# Nanobody recognition of a DUF3224 protein

A surface that mixes aromatic and charged side chains makes two demands on a binder. Its rings offer nonpolar area to bury, but its charges are costly to remove from water without a partner. Such a surface, built from strands and loops, formed the site on this target, a DUF3224 domain-containing protein from Actinomycetes.

Target sequence: MKATGTIEVKSWDEKTWDGRSYKEVEGRKLTEAHVQFGYAGDVSGVGSCRYLMYYGDDVAWTTAIEEITTDEGTLVLRHVGAYRSSVEAVIEIVDGTGKYLNARGAVTVNWAEDGSGTYTLEYEV

Starting nanobody: QLQLVESGGGLVQAGGSMRLSCAASRNIVNVMMGWHRQAPGKQRELVAKIFLEKTDYADSVKGRFTISRDNTKNTVYLQMNSLKVEDTAVYYCAAFPIMRFDEYWGQGTQVTVSS

Predicted complex (target, then binder):
Amino acid sequence: MKATGTIEVKSWDEKTWDGRSYKEVEGRKLTEAHVQFGYAGDVSGVGSCRYLMYYGDDVAWTTAIEEITTDEGTLVLRHVGAYRSSVEAVIEIVDGTGKYLNARGAVTVNWAEDGSGTYTLEYEV
Amino acid sequence: QLQLVESGGGLVQAGGSMRLSCAASRNIVNVMMGWHRQAPGKQRELVAKIFLEKTDYADSVKGRFTISRDNTKNTVYLQMNSLKVEDTAVYYCAAFPIMRFDEYWGQGTQVTVSS
Repeated sequence: MKATGTIEVKSWDEKTWDGRSYKEVEGRKLTEAHVQFGYAGDVSGVGSCRYLMYYGDDVAWTTAIEEITTDEGTLVLRHVGAYRSSVEAVIEIVDGTGKYLNARGAVTVNWAEDGSGTYTLEYEV
Repeated sequence: QLQLVESGGGLVQAGGSMRLSCAASRNIVNVMMGWHRQAPGKQRELVAKIFLEKTDYADSVKGRFTISRDNTKNTVYLQMNSLKVEDTAVYYCAAFPIMRFDEYWGQGTQVTVSS
């Protein structure tokens, strides 16, 4: 099964592990971010994503769990990624409910230079 | 490639106002936009930034400067009020797309505040 559409960032709340504002800490750091994504197209809903981030010199390394909530069911995603000049992430569908009951598969996201995104879900139920 | 063009700089009397514009060549909805400035002999410093309607300002400009954006025109603005001689600098527009490490800079526009 294949689902495609657009994705955008709706909110981004990020801070260091000791609770300080991300903006107040320079250099290498560990943060966590709570990000809301808006999904449109074949999937219409909101993704709530919790990232753990490590900022190195020229790359941010991430892992995350995301839940996408739609009117027809939910999807749970697991992310492992690196942010360089582009996003290099492996995103797996690890669970689902409703329409997506027992879903397993993969998600590809492409983030353009203007920050806009497209997604493709490839999954089996 | 995202390109940025600043305009609106020039000469202004202390206490006056000026509005800078930054036209982007592409959509900026999920782009963190900012204004930086560099005075003669000084390092470039952040003035203001905006992302998803959240704004942040350098302490030296709070209450006097306002950053805003018009996504339908792919344009970011800096409204500068109660200008001081120390606001004299080249002002640069900067763009940092979300989910990427890329950064893009304009060529800059001169702002000169005379007493």

All structures and binding outcomes described here were computed rather than measured. Each step made one or more replacements in the template, the best design so far. The first template, a nanobody of 115 residues, could not be placed reliably on the target. Numbering is sequential along each chain and follows no antibody scheme.

## 1. N27Y, M99I and F101W

Combining N27Y in the binder's CDR1 with M99I and F101W in CDR3 gave a predicted loss. The replacements added aromatic bulk and a branched side chain, but neither design had a dependable pose, and their effects could not be separated. The starting design remained the template.

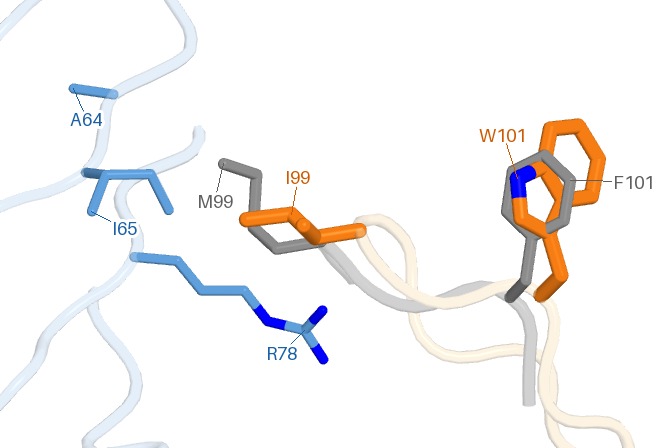
M99I and F101W near target Ala64, Ile65 and Arg78, with the old binder laid onto the new pose (old side chains gray, new orange, target residues blue). These views use one predicted model apiece and draw its polar contacts as dashes; the text goes by what most predictions agree on, which may be fewer bonds.

## 2. R100W

R100W, in CDR3, was predicted to weaken binding and was dropped. A flexible cation gave way to a rigid, neutral indole, although the uncertain placement left no contacts to explain the result.

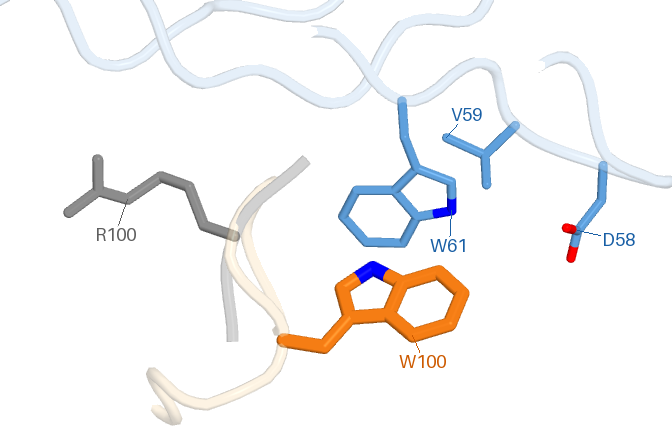
R100W beside target Asp58, Val59 and Trp61, with the old binder superimposed on the new pose.

## 3. R100Y

With R100Y, predicted binding was also reduced, and the pose stayed unresolved. Tyrosine is smaller than tryptophan, which hinted that losing arginine mattered more than the choice of ring.

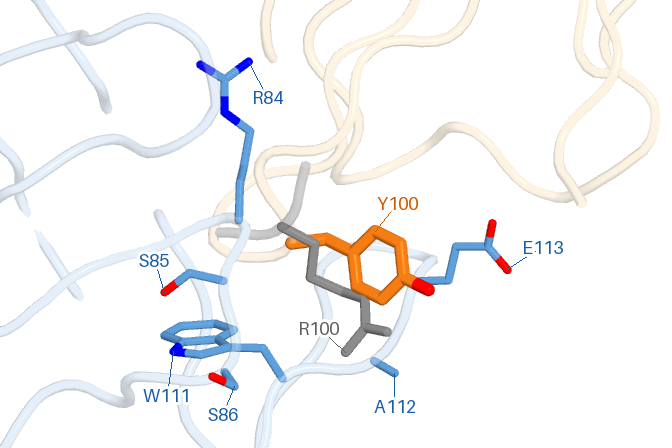
R100Y among target Arg84, Trp111 and Glu113.

## 4. M99V

The CDR3 replacement M99V was expected to hurt binding, so methionine stayed. Short, branched valine lacks its reach and flexibility, a possible cause that no reliable model could confirm.

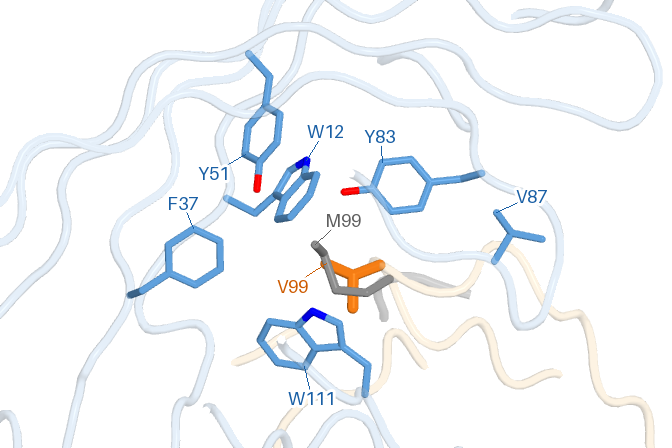
M99V with target Trp12, Phe37, Tyr51, Tyr83 and Trp111.

## 5. N30I

N30I, in CDR1, was inferior by the score and was set aside. It exchanged a polar amide for a hydrocarbon, but the binder's position was too doubtful to show why this mattered.

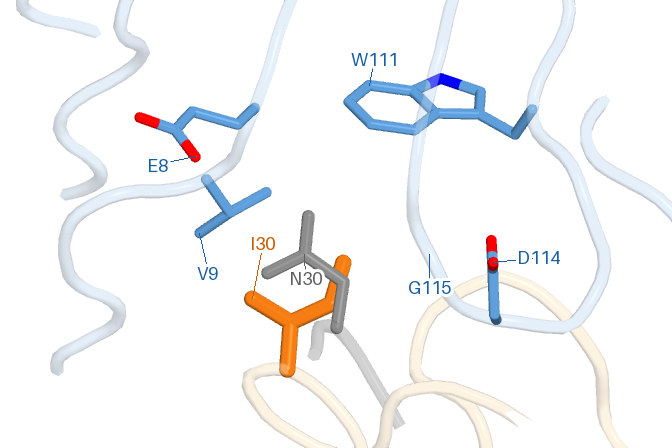
N30I near target Val9, Asp114 and Gly115.

## 6. L52Y

A predicted loss followed L52Y in CDR2, and leucine was retained. The variant offered a ring and a hydroxyl in place of an aliphatic chain, yet still had no settled orientation on the target.

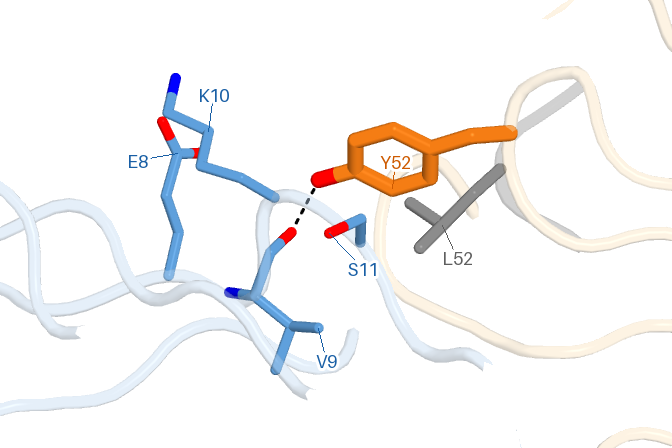
L52Y alongside target Glu8, Val9, Lys10 and Ser11.

## 7. P97N, I98S and Y104E

Together, P97N, I98S and Y104E were predicted to weaken binding, and none was kept. They made CDR3 more polar and removed a proline's backbone restraint. Without trustworthy contacts, the cause remained open.

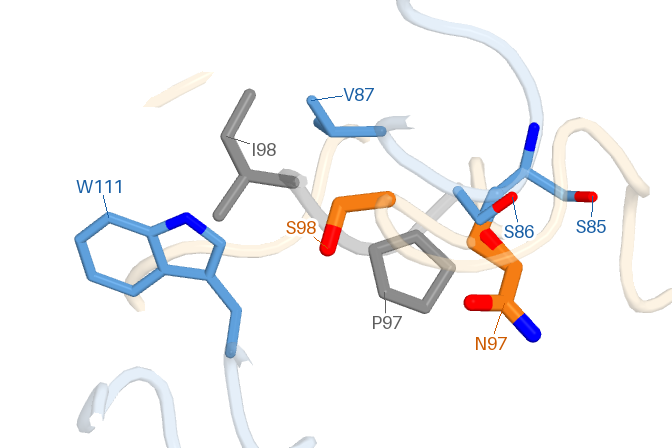
P97N and I98S near target Ser85, Val87 and Trp111, with the old binder overlaid on the new pose.

## 8. R100E

Reversing a CDR3 charge with R100E reduced predicted binding. An acid thus joined two aromatics in falling short of the binder's Arg100, suggesting a role for arginine's charge or hydrogen bonding, though the pose again could not be established.

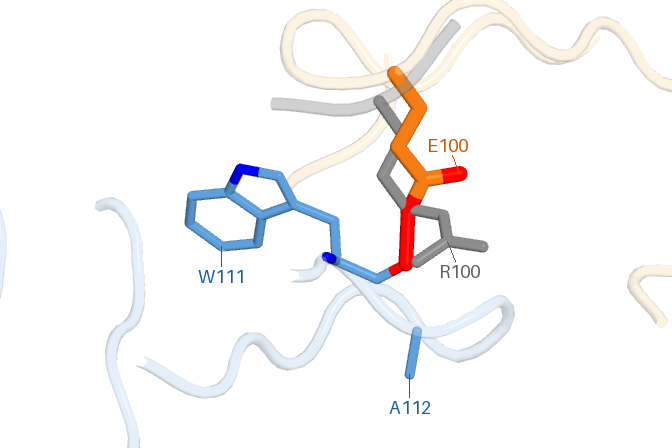
R100E beside target Trp111 and Ala112, with the old binder placed on the new pose.

## 9. F51P

F51P, in CDR2, was expected to hurt, leaving the starting design as the template. Proline removed both an aromatic ring and a backbone NH. Either might have mattered, but the models were too uncertain to say.

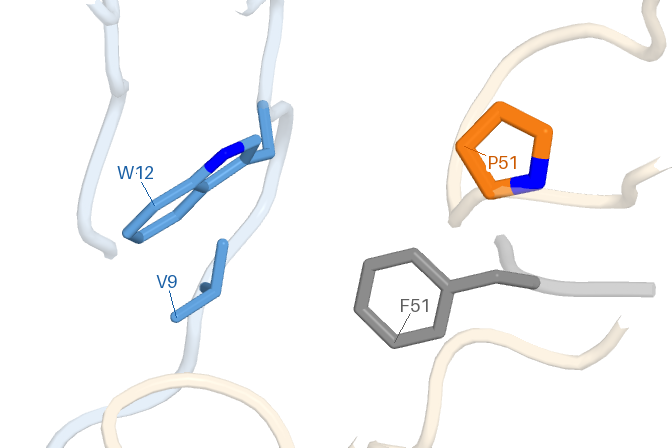
F51P with target Val9 and Trp12.

## 10. L52K

L52K, in CDR2, brought a predicted gain and entered the template. Whereas the leucine design had no reliable placement, the binder's new Lys52 formed a salt bridge with target Glu8. Leucine and tyrosine could offer that carboxylate no countercharge, so the ion pair plausibly helped to locate the binder on the target strand.

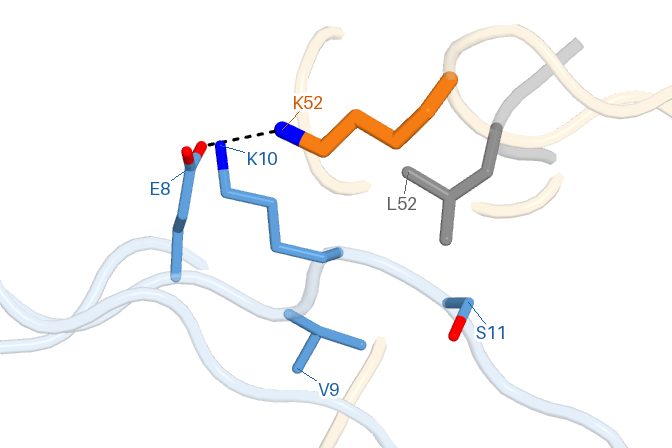
L52K alongside target Glu8, Val9, Lys10 and Ser11.

## 11. K52Q

K52Q produced a large predicted loss, and lysine stayed. Glutamine is long and polar but cannot form the salt bridge to target Glu8, and the defined pose disappeared. The comparison suggested that this CDR2 position needed positive charge, with polarity alone being insufficient.

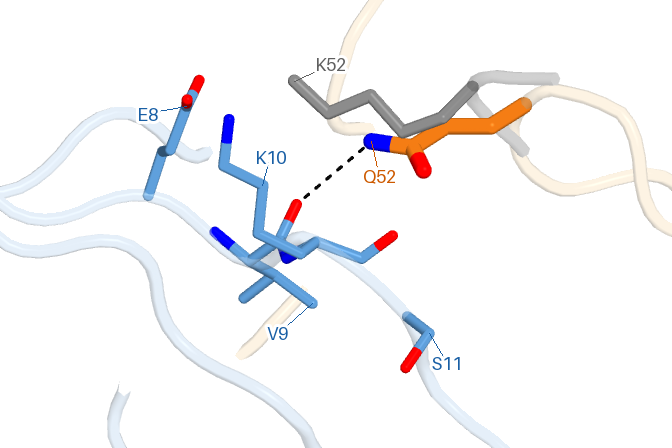
K52Q near target Glu8 through Ser11.

## 12. F51D

Predicted binding was sharply reduced by F51D in CDR2, which was rejected. The template's Phe51 lay against target Val9 and Ser11, while the variant could not be positioned with confidence. Aspartate probably sacrificed that packing and may also have brought an unwelcome charge toward target Glu8.

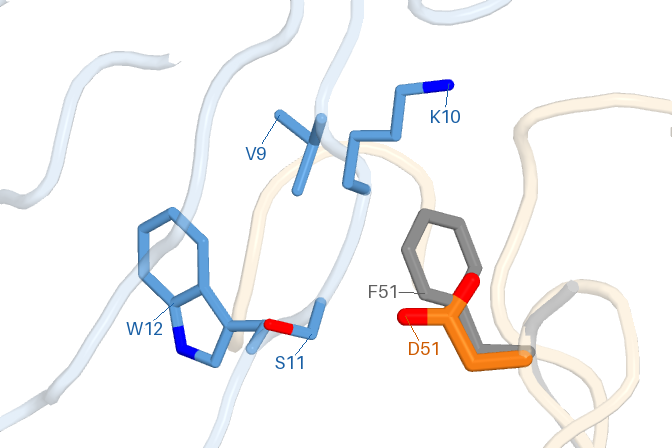
F51D near target Val9, Ser11 and Trp12, with the variant laid onto the template's pose.

## 13. I98P

I98P, in CDR3, was predicted to strengthen binding and was carried forward. Proline preserved isoleucine's packing against target Val9 and Trp12 and also reached Gly115. Elsewhere, binder Val31 gained contact with target Asp114, binder Pro97 with target Glu113, and binder Arg100 with target Trp111. These scattered changes suggested that the restrained backbone seated the loop more favorably.

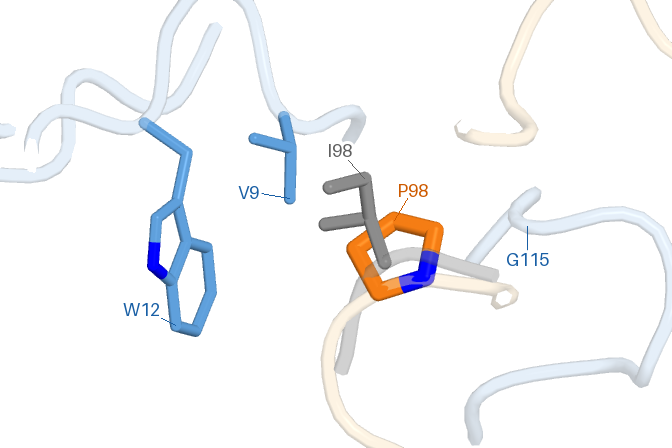
I98P with target Val9, Trp12 and Gly115.

## 14. R26Y

R26Y, in CDR1, left predicted binding essentially unchanged and was not adopted. Arginine's salt bridge to target Glu113 gave way to tyrosine packing against the same residue, while binder Pro98 lost touch with target Gly115. This ion pair therefore appeared more replaceable than the one made by binder Lys52.

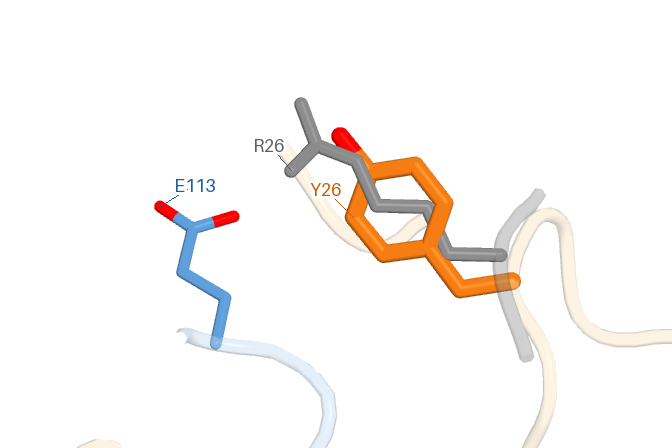
R26Y beside target Glu113.

## 15. F101H

The CDR3 replacement F101H gave neither a clear predicted gain nor a loss, so phenylalanine remained. Its ring had rested against target Tyr55, Ala60 and Tyr83, whereas the smaller, more polar histidine met Asp58, Val59 and Arg84. Binder Pro98 again parted from target Gly115. The new contacts may have roughly offset those surrendered.

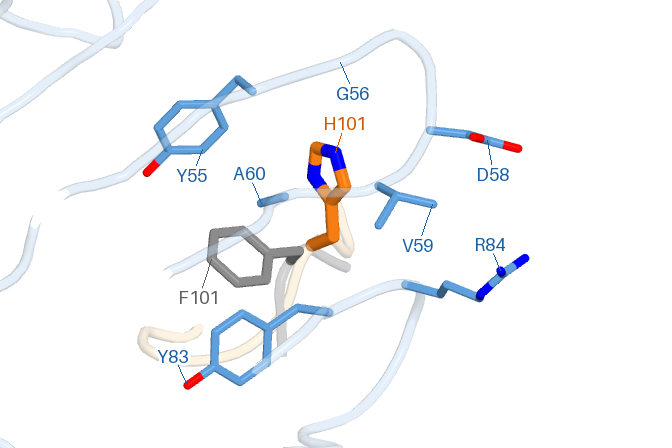
F101H among target Tyr55, Asp58, Val59, Ala60, Tyr83 and Arg84.

## 16. K52V, D102P and Y104W

K52V in CDR2, made with D102P and Y104W in CDR3, was predicted to weaken binding greatly, and all were discarded. In the template, Lys52 paired with target Glu8, Asp102 grazed target Ser85, and Tyr104 formed a hydrogen bond to target Glu113. The variant had no credible pose. Given step 11, removing the lysine could have sufficed, although the other replacements may have contributed.

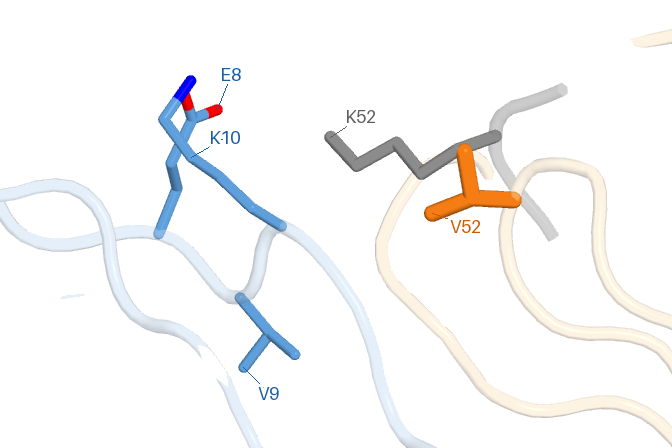
K52V near target Glu8, Val9 and Lys10.

## 17. V31L, P97V and D102E

With V31L in CDR1 and P97V and D102E in CDR3, predicted binding was improved, and all three entered the template. Binder Val31 had packed against target Asp114, but leucine only brushed Glu113, Asp114 and Gly115. Likewise, binder Pro97 had lain against target Glu113, whereas valine skimmed Ala112, Glu113 and Gly115. Binder Asp102 had lightly touched target Ser85, and glutamate found no lasting partner.

These looser contacts did not explain the gain. Elsewhere, however, binder Met32 and Phe101 both came to pack against target Trp12, although binder Pro98 lost its contact with target Gly115. Better enclosure of the tryptophan was a plausible cause, but no single replacement could be credited.

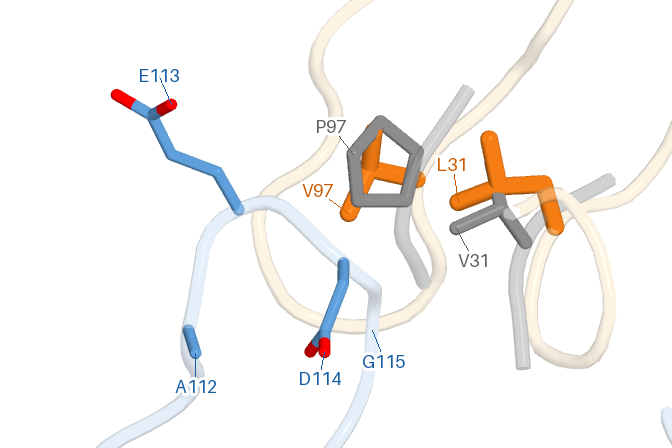
V31L and P97V beside target Ala112, Glu113, Asp114 and Gly115.

## 18. R100M

R100M, in CDR3, gave a predicted loss, and the template stood. Methionine maintained arginine's packing against target Trp111 and Ala112 but lost the contact with Glu113 and the hydrogen bond to the Trp111 backbone. Arginine apparently suited this site by combining a long stem with a cationic, hydrogen-donating tip, a combination that tryptophan, tyrosine and glutamate also lacked.

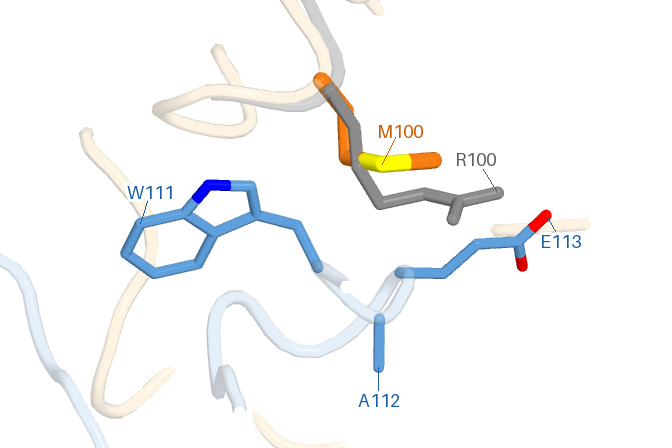
R100M with target Trp111, Ala112 and Glu113.

## The resulting design and the demands of the site

The best design came from step 17 and carried V31L, L52K, P97V, I98P and D102E. Its predicted binding was far better than that of the start, and its interface was modelled with moderate confidence.

Final sequence: QLQLVESGGGLVQAGGSMRLSCAASRNIVNLMMGWHRQAPGKQRELVAKIFKEKTDYADSVKGRFTISRDNTKNTVYLQMNSLKVEDTAVYYCAAFVPMRFEEYWGQGTQVTVSS

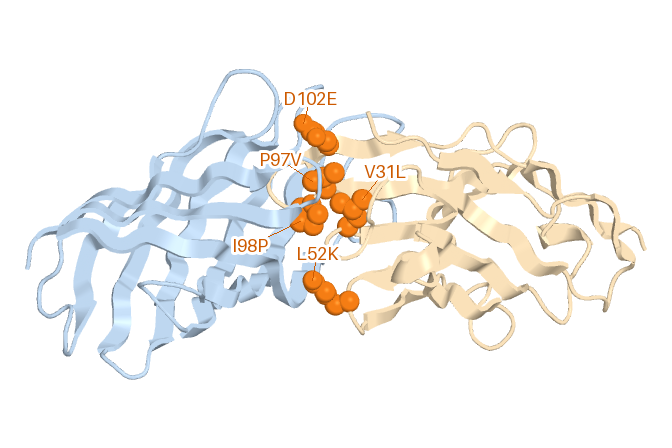
The whole final complex, with the target pale blue, the binder pale orange and side chains that differ from the start as orange spheres.

In CDR2, the predictions favored a cation next to an aromatic ring: Lys52 to pair with target Glu8, and Phe51 to cover target Val9, Ser11 and Trp12. Binder Lys54 added a salt bridge to target Asp13, though it was never varied.

Around target Trp12, they favored nonpolar packing from binder Met32, Pro98, Met99 and Phe101, with proline preferred to isoleucine at position 98. Met99 also reached target Phe37, Tyr51, Tyr83 and Trp111, an aromatic cluster that seemed to suit a long, pliable side chain. Beside it, binder Arg100 supplied a hydrogen bond to the target backbone. Binder positions 26 and 101 were more forgiving, accepting tyrosine and histidine respectively.

By these predictions, a binder should avoid a neutral residue at position 52, aspartate or proline at 51, a short branched chain at 99, and aromatic, acidic or purely nonpolar substitutes for Arg100.